The binder covered a largely hydrophobic patch, edged with charged side chains, on a helix-turn-helix protein from Chitinophaga sp. YR573. All the structures and binding effects described here were predicted by computer, and none was measured at the bench.

Target sequence: MFVFMLQQDEQKIIKQFGRRIRTLRKERGWSISDLSHEGELDAGYLGKVERGKVNPGLIYITALARAFEMEIWDLLKY

Starting minibinder, 70 residues: SEEERRRELEEFLEEKRRQLKEAEERLEEIEAASGSMSEEERERKYRQLDAEFAKVARAYAEALAELNAS

Here is the predicted structure of the unmutated complex.
Amino acid sequence: MFVFMLQQDEQKIIKQFGRRIRTLRKERGWSISDLSHEGELDAGYLGKVERGKVNPGLIYITALARAFEMEIWDLLKY
Amino acid sequence: SEEERRRELEEFLEEKRRQLKEAEERLEEIEAASGSMSEEERERKYRQLDAEFAKVARAYAEALAELNAS
Repeated sequence: MFVFMLQQDEQKIIKQFGRRIRTLRKERGWSISDLSHEGELDAGYLGKVERGKVNPGLIYITALARAFEMEIWDLLKY
Repeated sequence: SEEERRRELEEFLEEKRRQLKEAEERLEEIEAASGSMSEEERERKYRQLDAEFAKVARAYAEALAELNAS
């Protein structure tokens, strides 16, 4: 029960992050392939990130921030 | 008070931004030193840094959501 509740909160954050990244990408008129190229990122993994299926780590989030020309904390503005 | 709570959240967010910047800087240091360390040591440093980052990033996002919900 206790662990289950923590997992639900984490999933909400992961999904919110994915939606944030998708929004930023679409604002620039970019396809998944465009963002993948811009950040030198794996396109399959990026799709999973946007759908909230994975929780990306520091290396990946840093690359996203650089691709969008934003600070890391700007990506965390849900 | 509401004013005191908001001030506390803003101070917390500022500290978390500093910690996120430090994590980014530490990542750059590991990348810059990669030629002078084994791949195993580099991966170990990445995993430790990534775990620390994840905690800070979660705390930042939760506090920001609380501030914006006010």

The binder laid two helices across this patch. On the first, Leu20 and Leu27 met nonpolar target side chains, while Lys21 and Glu28 formed salt bridges with the target's Glu71 and Arg66. The second brought the rings of Phe53 and Tyr60 to the surface. Each candidate was made from, and compared with, the best design so far, which I call the working design.

The first candidate, Asp50Gln in the second helix, ranked about level with the starting design. Aspartate had rested against the target's Gly57 and hydrogen bonded to the backbone of Leu58, and glutamine did both as well. A neutral amide can also bond to backbone, so the negative charge appeared dispensable. Asp50 stayed.

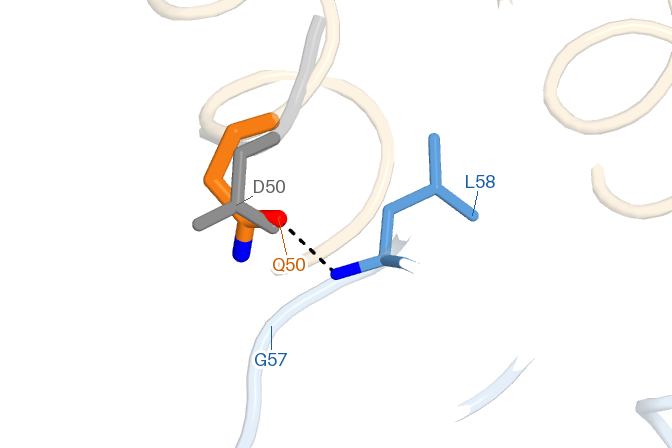
Asp50Gln, with the old side chain in gray, the new one in orange, and target residues Gly57 and Leu58 in blue. The close-ups each come from a single predicted structure, whose polar contacts are dashed; the text goes by what most predictions agree on, which may be fewer bonds.

Glu24Ser in the first helix, together with Tyr46Val in the second, ranked lower. Glu24 had leaned on the target's Ile72, close to the like charge of Glu71. Serine removed that repulsion but only grazed Thr62 and Ile72. Valine kept tyrosine's contact with target Ile59, while the binder's Ala61 lost touch with target Tyr78. Smaller side chains may have buried less surface, though either replacement could have been responsible.

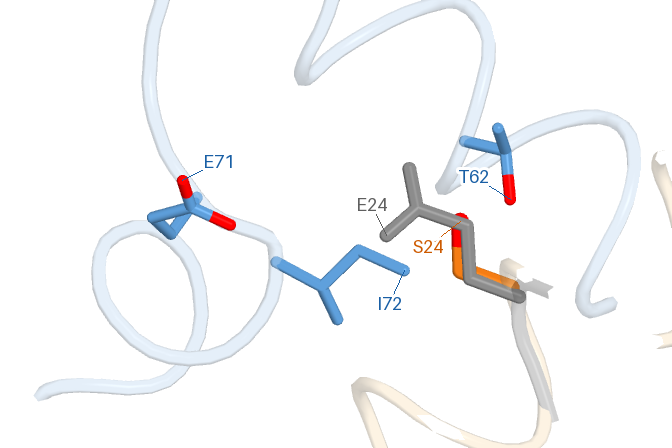
Glu24Ser beside target residues Thr62, Glu71 and Ile72.

With Leu27Met, in the first helix, the ranking hardly moved. Methionine covered the same target residues as leucine, namely Leu58, Ile59 and Thr62, and the binder's Glu24 picked up a contact with Thr62. A flexible hydrophobic chain of similar size seemed an adequate substitute, but it was not carried forward.

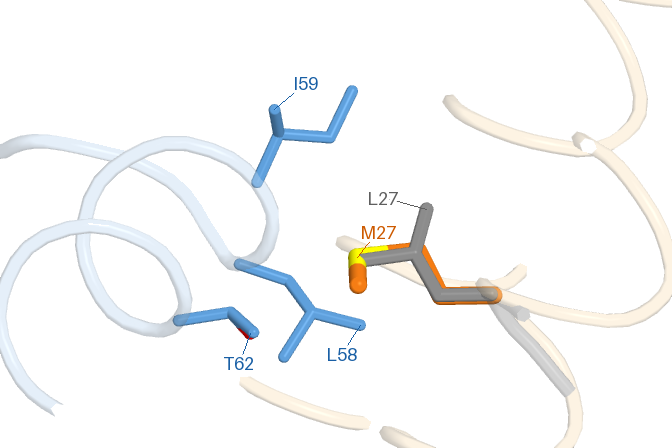
Leu27Met with the target's Leu58, Ile59 and Thr62.

Leu27Phe, at the same position, made the binder less likely to bind, by the model. The ring still met the target's Ile59 and Thr62 but gave up Leu58. Since leucine and methionine both reached that residue, the likely problem was shape: a flat, rigid ring cannot follow a surface as an aliphatic chain can.

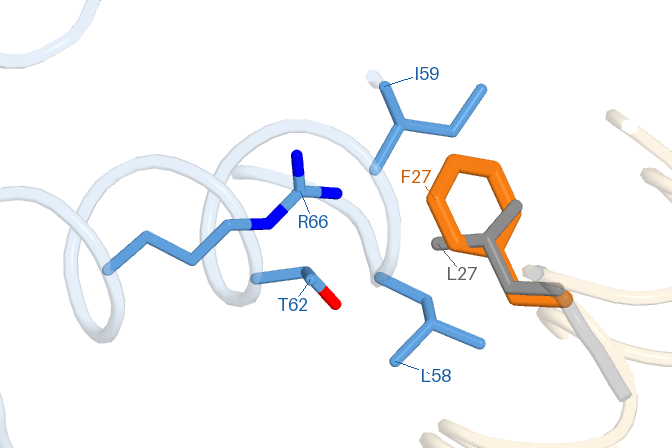
Leu27Phe among target residues Leu58, Ile59, Thr62 and Arg66.

Next came Arg58Asn in the binder's second helix, which ranked on a par with the working design. Arginine's salt bridge to target Glu10 disappeared, and asparagine merely brushed Ile13. That ion pair apparently contributed little, as often happens when water competes for both charges. Arg58 remained.

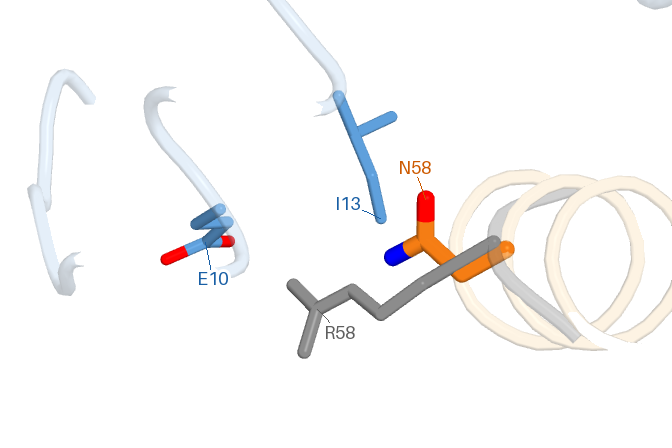
Arg58Asn near the target's Glu10 and Ile13.

The candidate carrying Leu49Tyr ranked far lower. From the second helix, leucine had nestled against the target's Leu58, whereas tyrosine made only glancing contact. A new salt bridge between binder Glu31 and target Arg66 did not compensate. The larger, more polar side chain probably fitted poorly where two leucines had met.

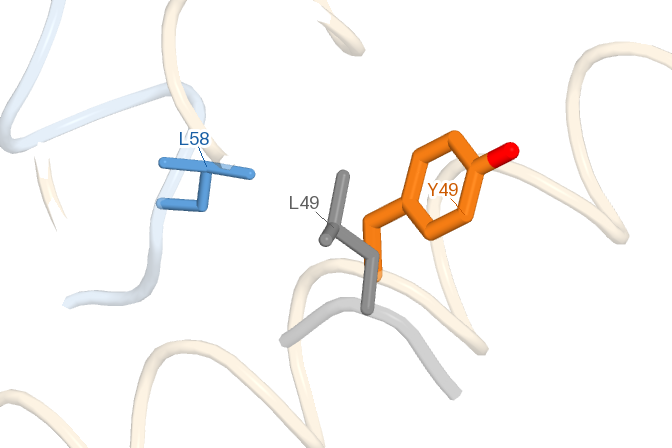
Leu49Tyr next to target residue Leu58.

Arg47Gln left the ranking essentially unchanged and was not kept. Neither side chain at this second-helix position held a lasting contact with the target, so the interface had little to gain or lose.

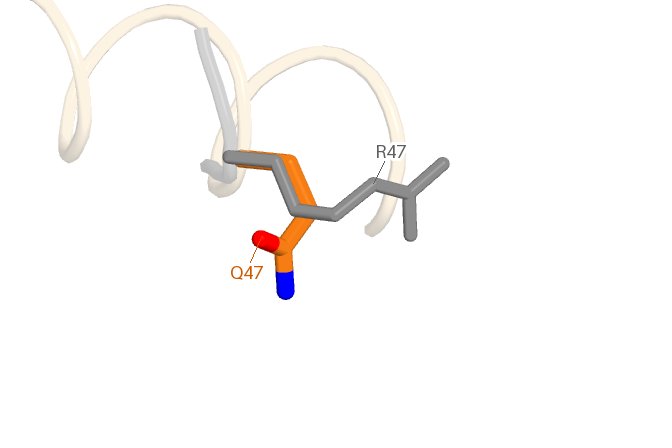
Arg47Gln, with no target residue close enough to be drawn.

For Arg58Lys, the result was a near tie with the working design. Lysine preserved the positive charge but not the salt bridge to target Glu10, and it only skimmed Ile13. As with asparagine, losing the bridge had no evident cost, and the working design stayed as it was.

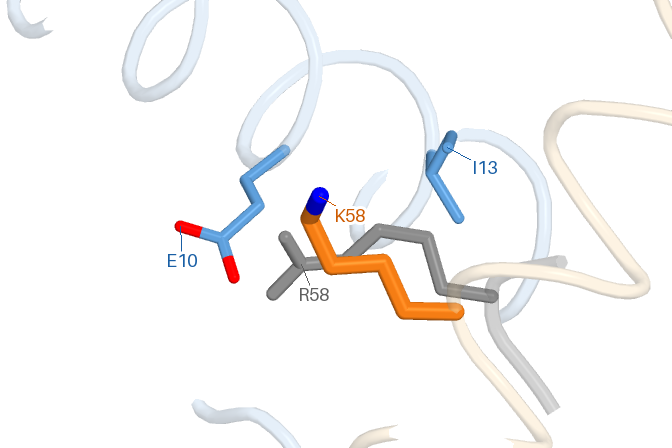
Arg58Lys alongside target residues Glu10 and Ile13.

Pairing Leu49Tyr with Glu62Tyr gave a candidate that ranked lower. Tyr49 again scarcely reached the target's Leu58. Farther along the second helix, Tyr62 kept glutamate's contact with target Ile13 and added Asp9. The drop was smaller than with Leu49Tyr alone, suggesting that the replacement at 62 offset part of the damage.

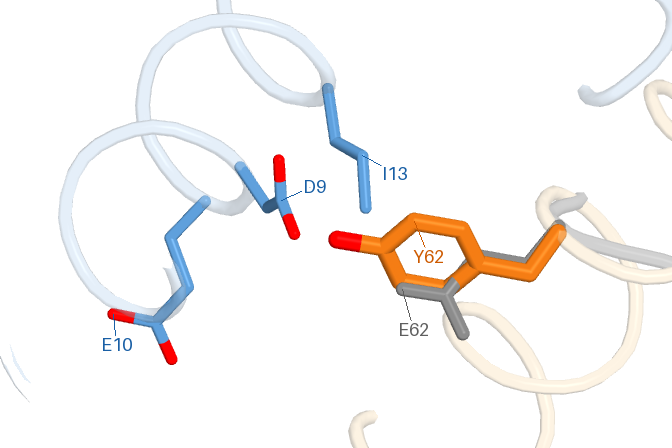
Glu62Tyr with the target's Asp9, Glu10 and Ile13.

Phe53Trp was less likely to bind, by the model. Phenylalanine had sat among the target's Leu58, Ile61 and Ile72, in the middle of the hydrophobic patch. Tryptophan retained Leu58 and Ile61 but exchanged Ile72 for Gly57. The bigger ring presumably could not settle into the same space, and a glycine offers much less nonpolar surface than an isoleucine.

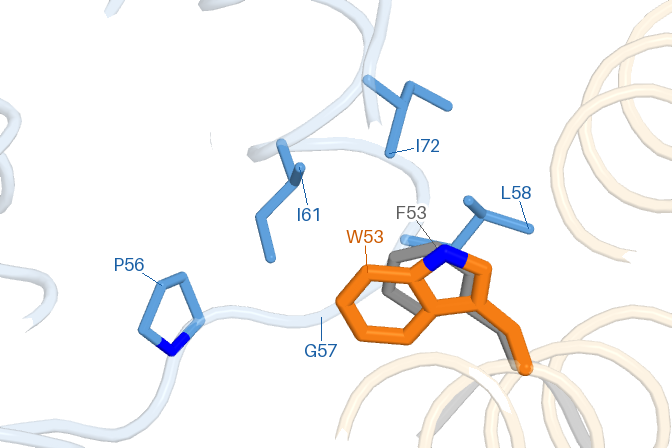
Phe53Trp amid target residues Gly57, Leu58, Ile61 and Ile72.

The double replacement Glu24Arg and Tyr46Arg ranked lower. Arg24 turned the like-charge pairing with target Glu71 into a salt bridge and lay against Thr62 and Ile72. However, the existing bridges from binder Lys21 to Glu71 and from binder Glu28 to Arg66 both vanished, and Arg46 kept little of tyrosine's contact with target Ile59. The new charge may have disrupted its neighbors' pairings, but that effect could not be separated from the loss at 46.

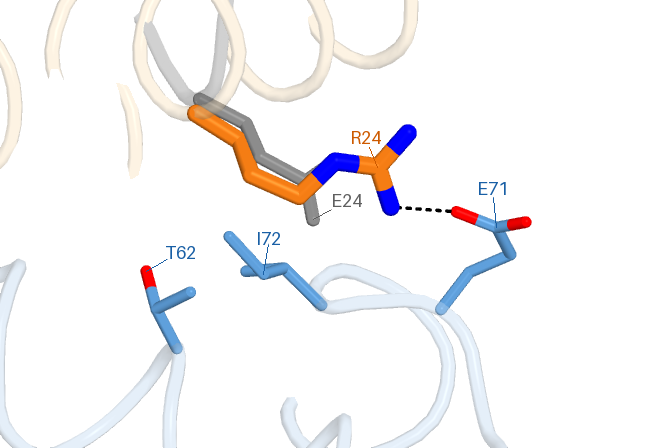
Glu24Arg beside the target's Thr62, Glu71 and Ile72.

Glu62Asp ranked higher and became the working design. Shorter by one methylene, aspartate only just reached the target's Ile13, against which glutamate had rested, and the binder's Asp50 lost its contact with target Gly57. These contacts did not explain the gain. One possibility is that the shorter chain kept its charge away from the target's acidic Asp9 and Glu10, which would also fit the apparent benefit of tyrosine here.

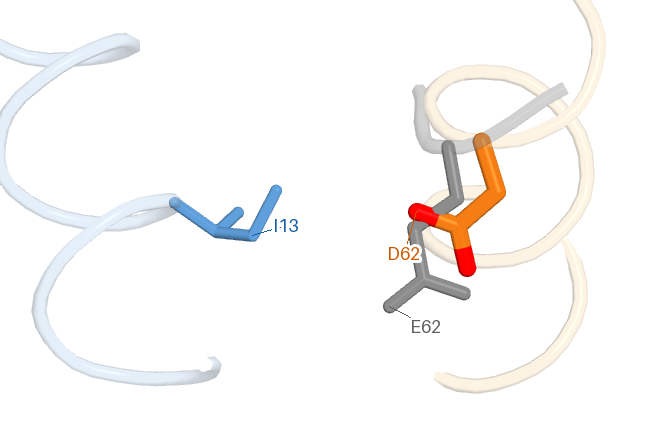
Glu62Asp near target residue Ile13.

On that new background, Ser36Glu with Leu64Gln ranked about the same, and neither was adopted. Position 36, in the binder's connecting loop, had no stable contact before or after. In the second helix, Gln64 lay along the target's Lys77 as leucine had, so this contact did not seem to require a hydrophobic residue.

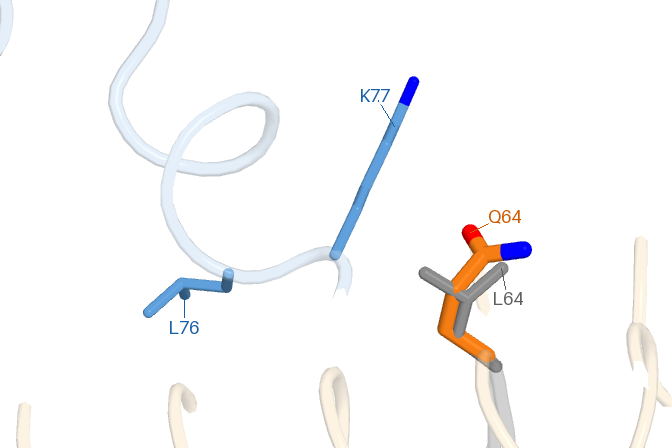
Leu64Gln with the target's Leu76 and Lys77.

By the model, a candidate combining Phe53Asn and Tyr60Arg was far less likely to bind. Phe53 had engaged the target's Leu58, Ile61 and Ile72, and Tyr60 its Trp73 and Leu76. With both rings replaced, the binder could not be placed reliably, so no new contacts could be read. Putting polar and charged groups against so much nonpolar surface was the probable cause, though each replacement's share was unknown.

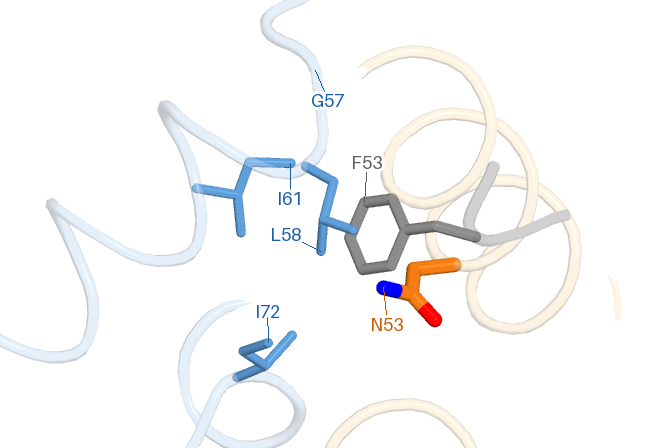
Phe53Asn laid onto the earlier design's pose, with target residues Gly57, Leu58, Ile61 and Ile72.

Asp50Gln returned alongside Ala61Ile, and the pair ranked higher. Gln50 kept the hydrogen bond to the backbone of target Leu58 and restored contact with Gly57. At 61, also in the second helix, alanine had touched only the target's Tyr78, while isoleucine reached Ile13 and Leu76 too. Because Asp50Gln alone had been neutral, the added hydrophobic bulk was the likelier source of the gain, although that earlier comparison lacked Asp62. Both replacements joined Glu62Asp in the working design.

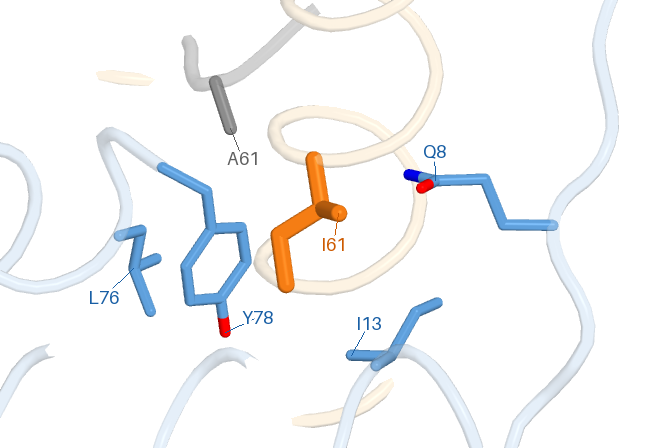
Ala61Ile among the target's Gln8, Ile13, Leu76 and Tyr78.

Phe12Thr plus Gln50Leu ranked far lower. In the working design, Phe12 of the first helix lay against the target's Phe2 and Phe4, and Gln50 bonded to the backbone of Leu58. The candidate had no trustworthy bound arrangement to inspect. Threonine lacks a ring and leucine's side chain cannot hydrogen bond, so either loss, or both, might have been to blame.

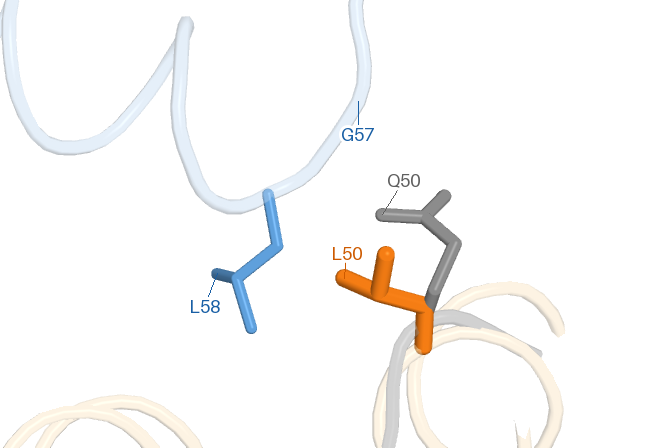
Gln50Leu superimposed on the earlier design's pose, with target residues Gly57 and Leu58.

Combining Phe12Tyr with Leu27Ala made binding less likely, by the model. Tyr12 no longer held on to the target's Phe2 and Phe4, and Ala27 kept Leu58 but fell short of Ile59 and Thr62. Both replacements removed nonpolar contact, which plausibly accounted for the decline without showing which mattered more.

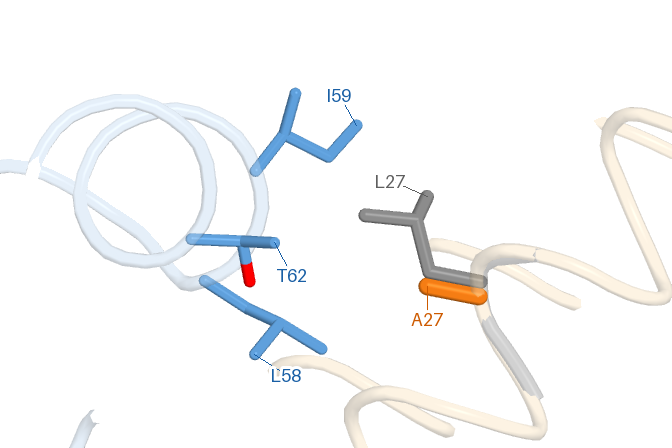
Leu27Ala next to the target's Leu58, Ile59 and Thr62.

The best design overall carried Asp50Gln, Ala61Ile and Glu62Asp. It ranked far higher than the start, and its interface was predicted with confidence.

Final sequence: SEEERRRELEEFLEEKRRQLKEAEERLEEIEAASGSMSEEERERKYRQLQAEFAKVARAYIDALAELNAS

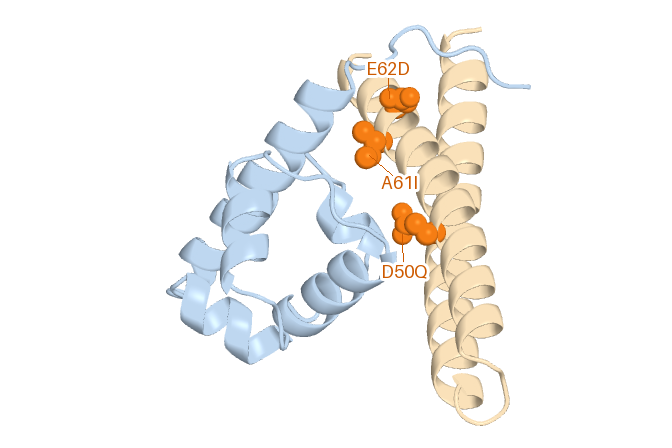
The final complex, with the target in pale blue, the binder in pale orange, and the side chains from Asp50Gln, Ala61Ile and Glu62Asp as orange spheres.

Against this target, the predictions favored a hydrophobic center with closely matched shapes. That meant leucine or methionine at binder position 27 and leucine at 49 around the target's Leu58, phenylalanine at 53 reaching across to Ile72, and isoleucine at 61 between Ile13, Leu76 and Tyr78. The binder's Phe12 and Tyr60 extended this surface and looked worth keeping, although each was only changed together with another residue.

Around that center, the predictions favored a side chain at binder position 50 able to hydrogen bond to backbone, and aspartate over glutamate at 62. The salt bridges from binder Lys21 and Glu28 persisted in the best design, while positions 36, 47, 58 and 64 tolerated the polar replacements tried. The things to avoid, by the model, were bulkier rings at 27, 49 and 53, combinations that stripped nonpolar side chains from the patch, and probably new charges that came at the expense of existing pairs.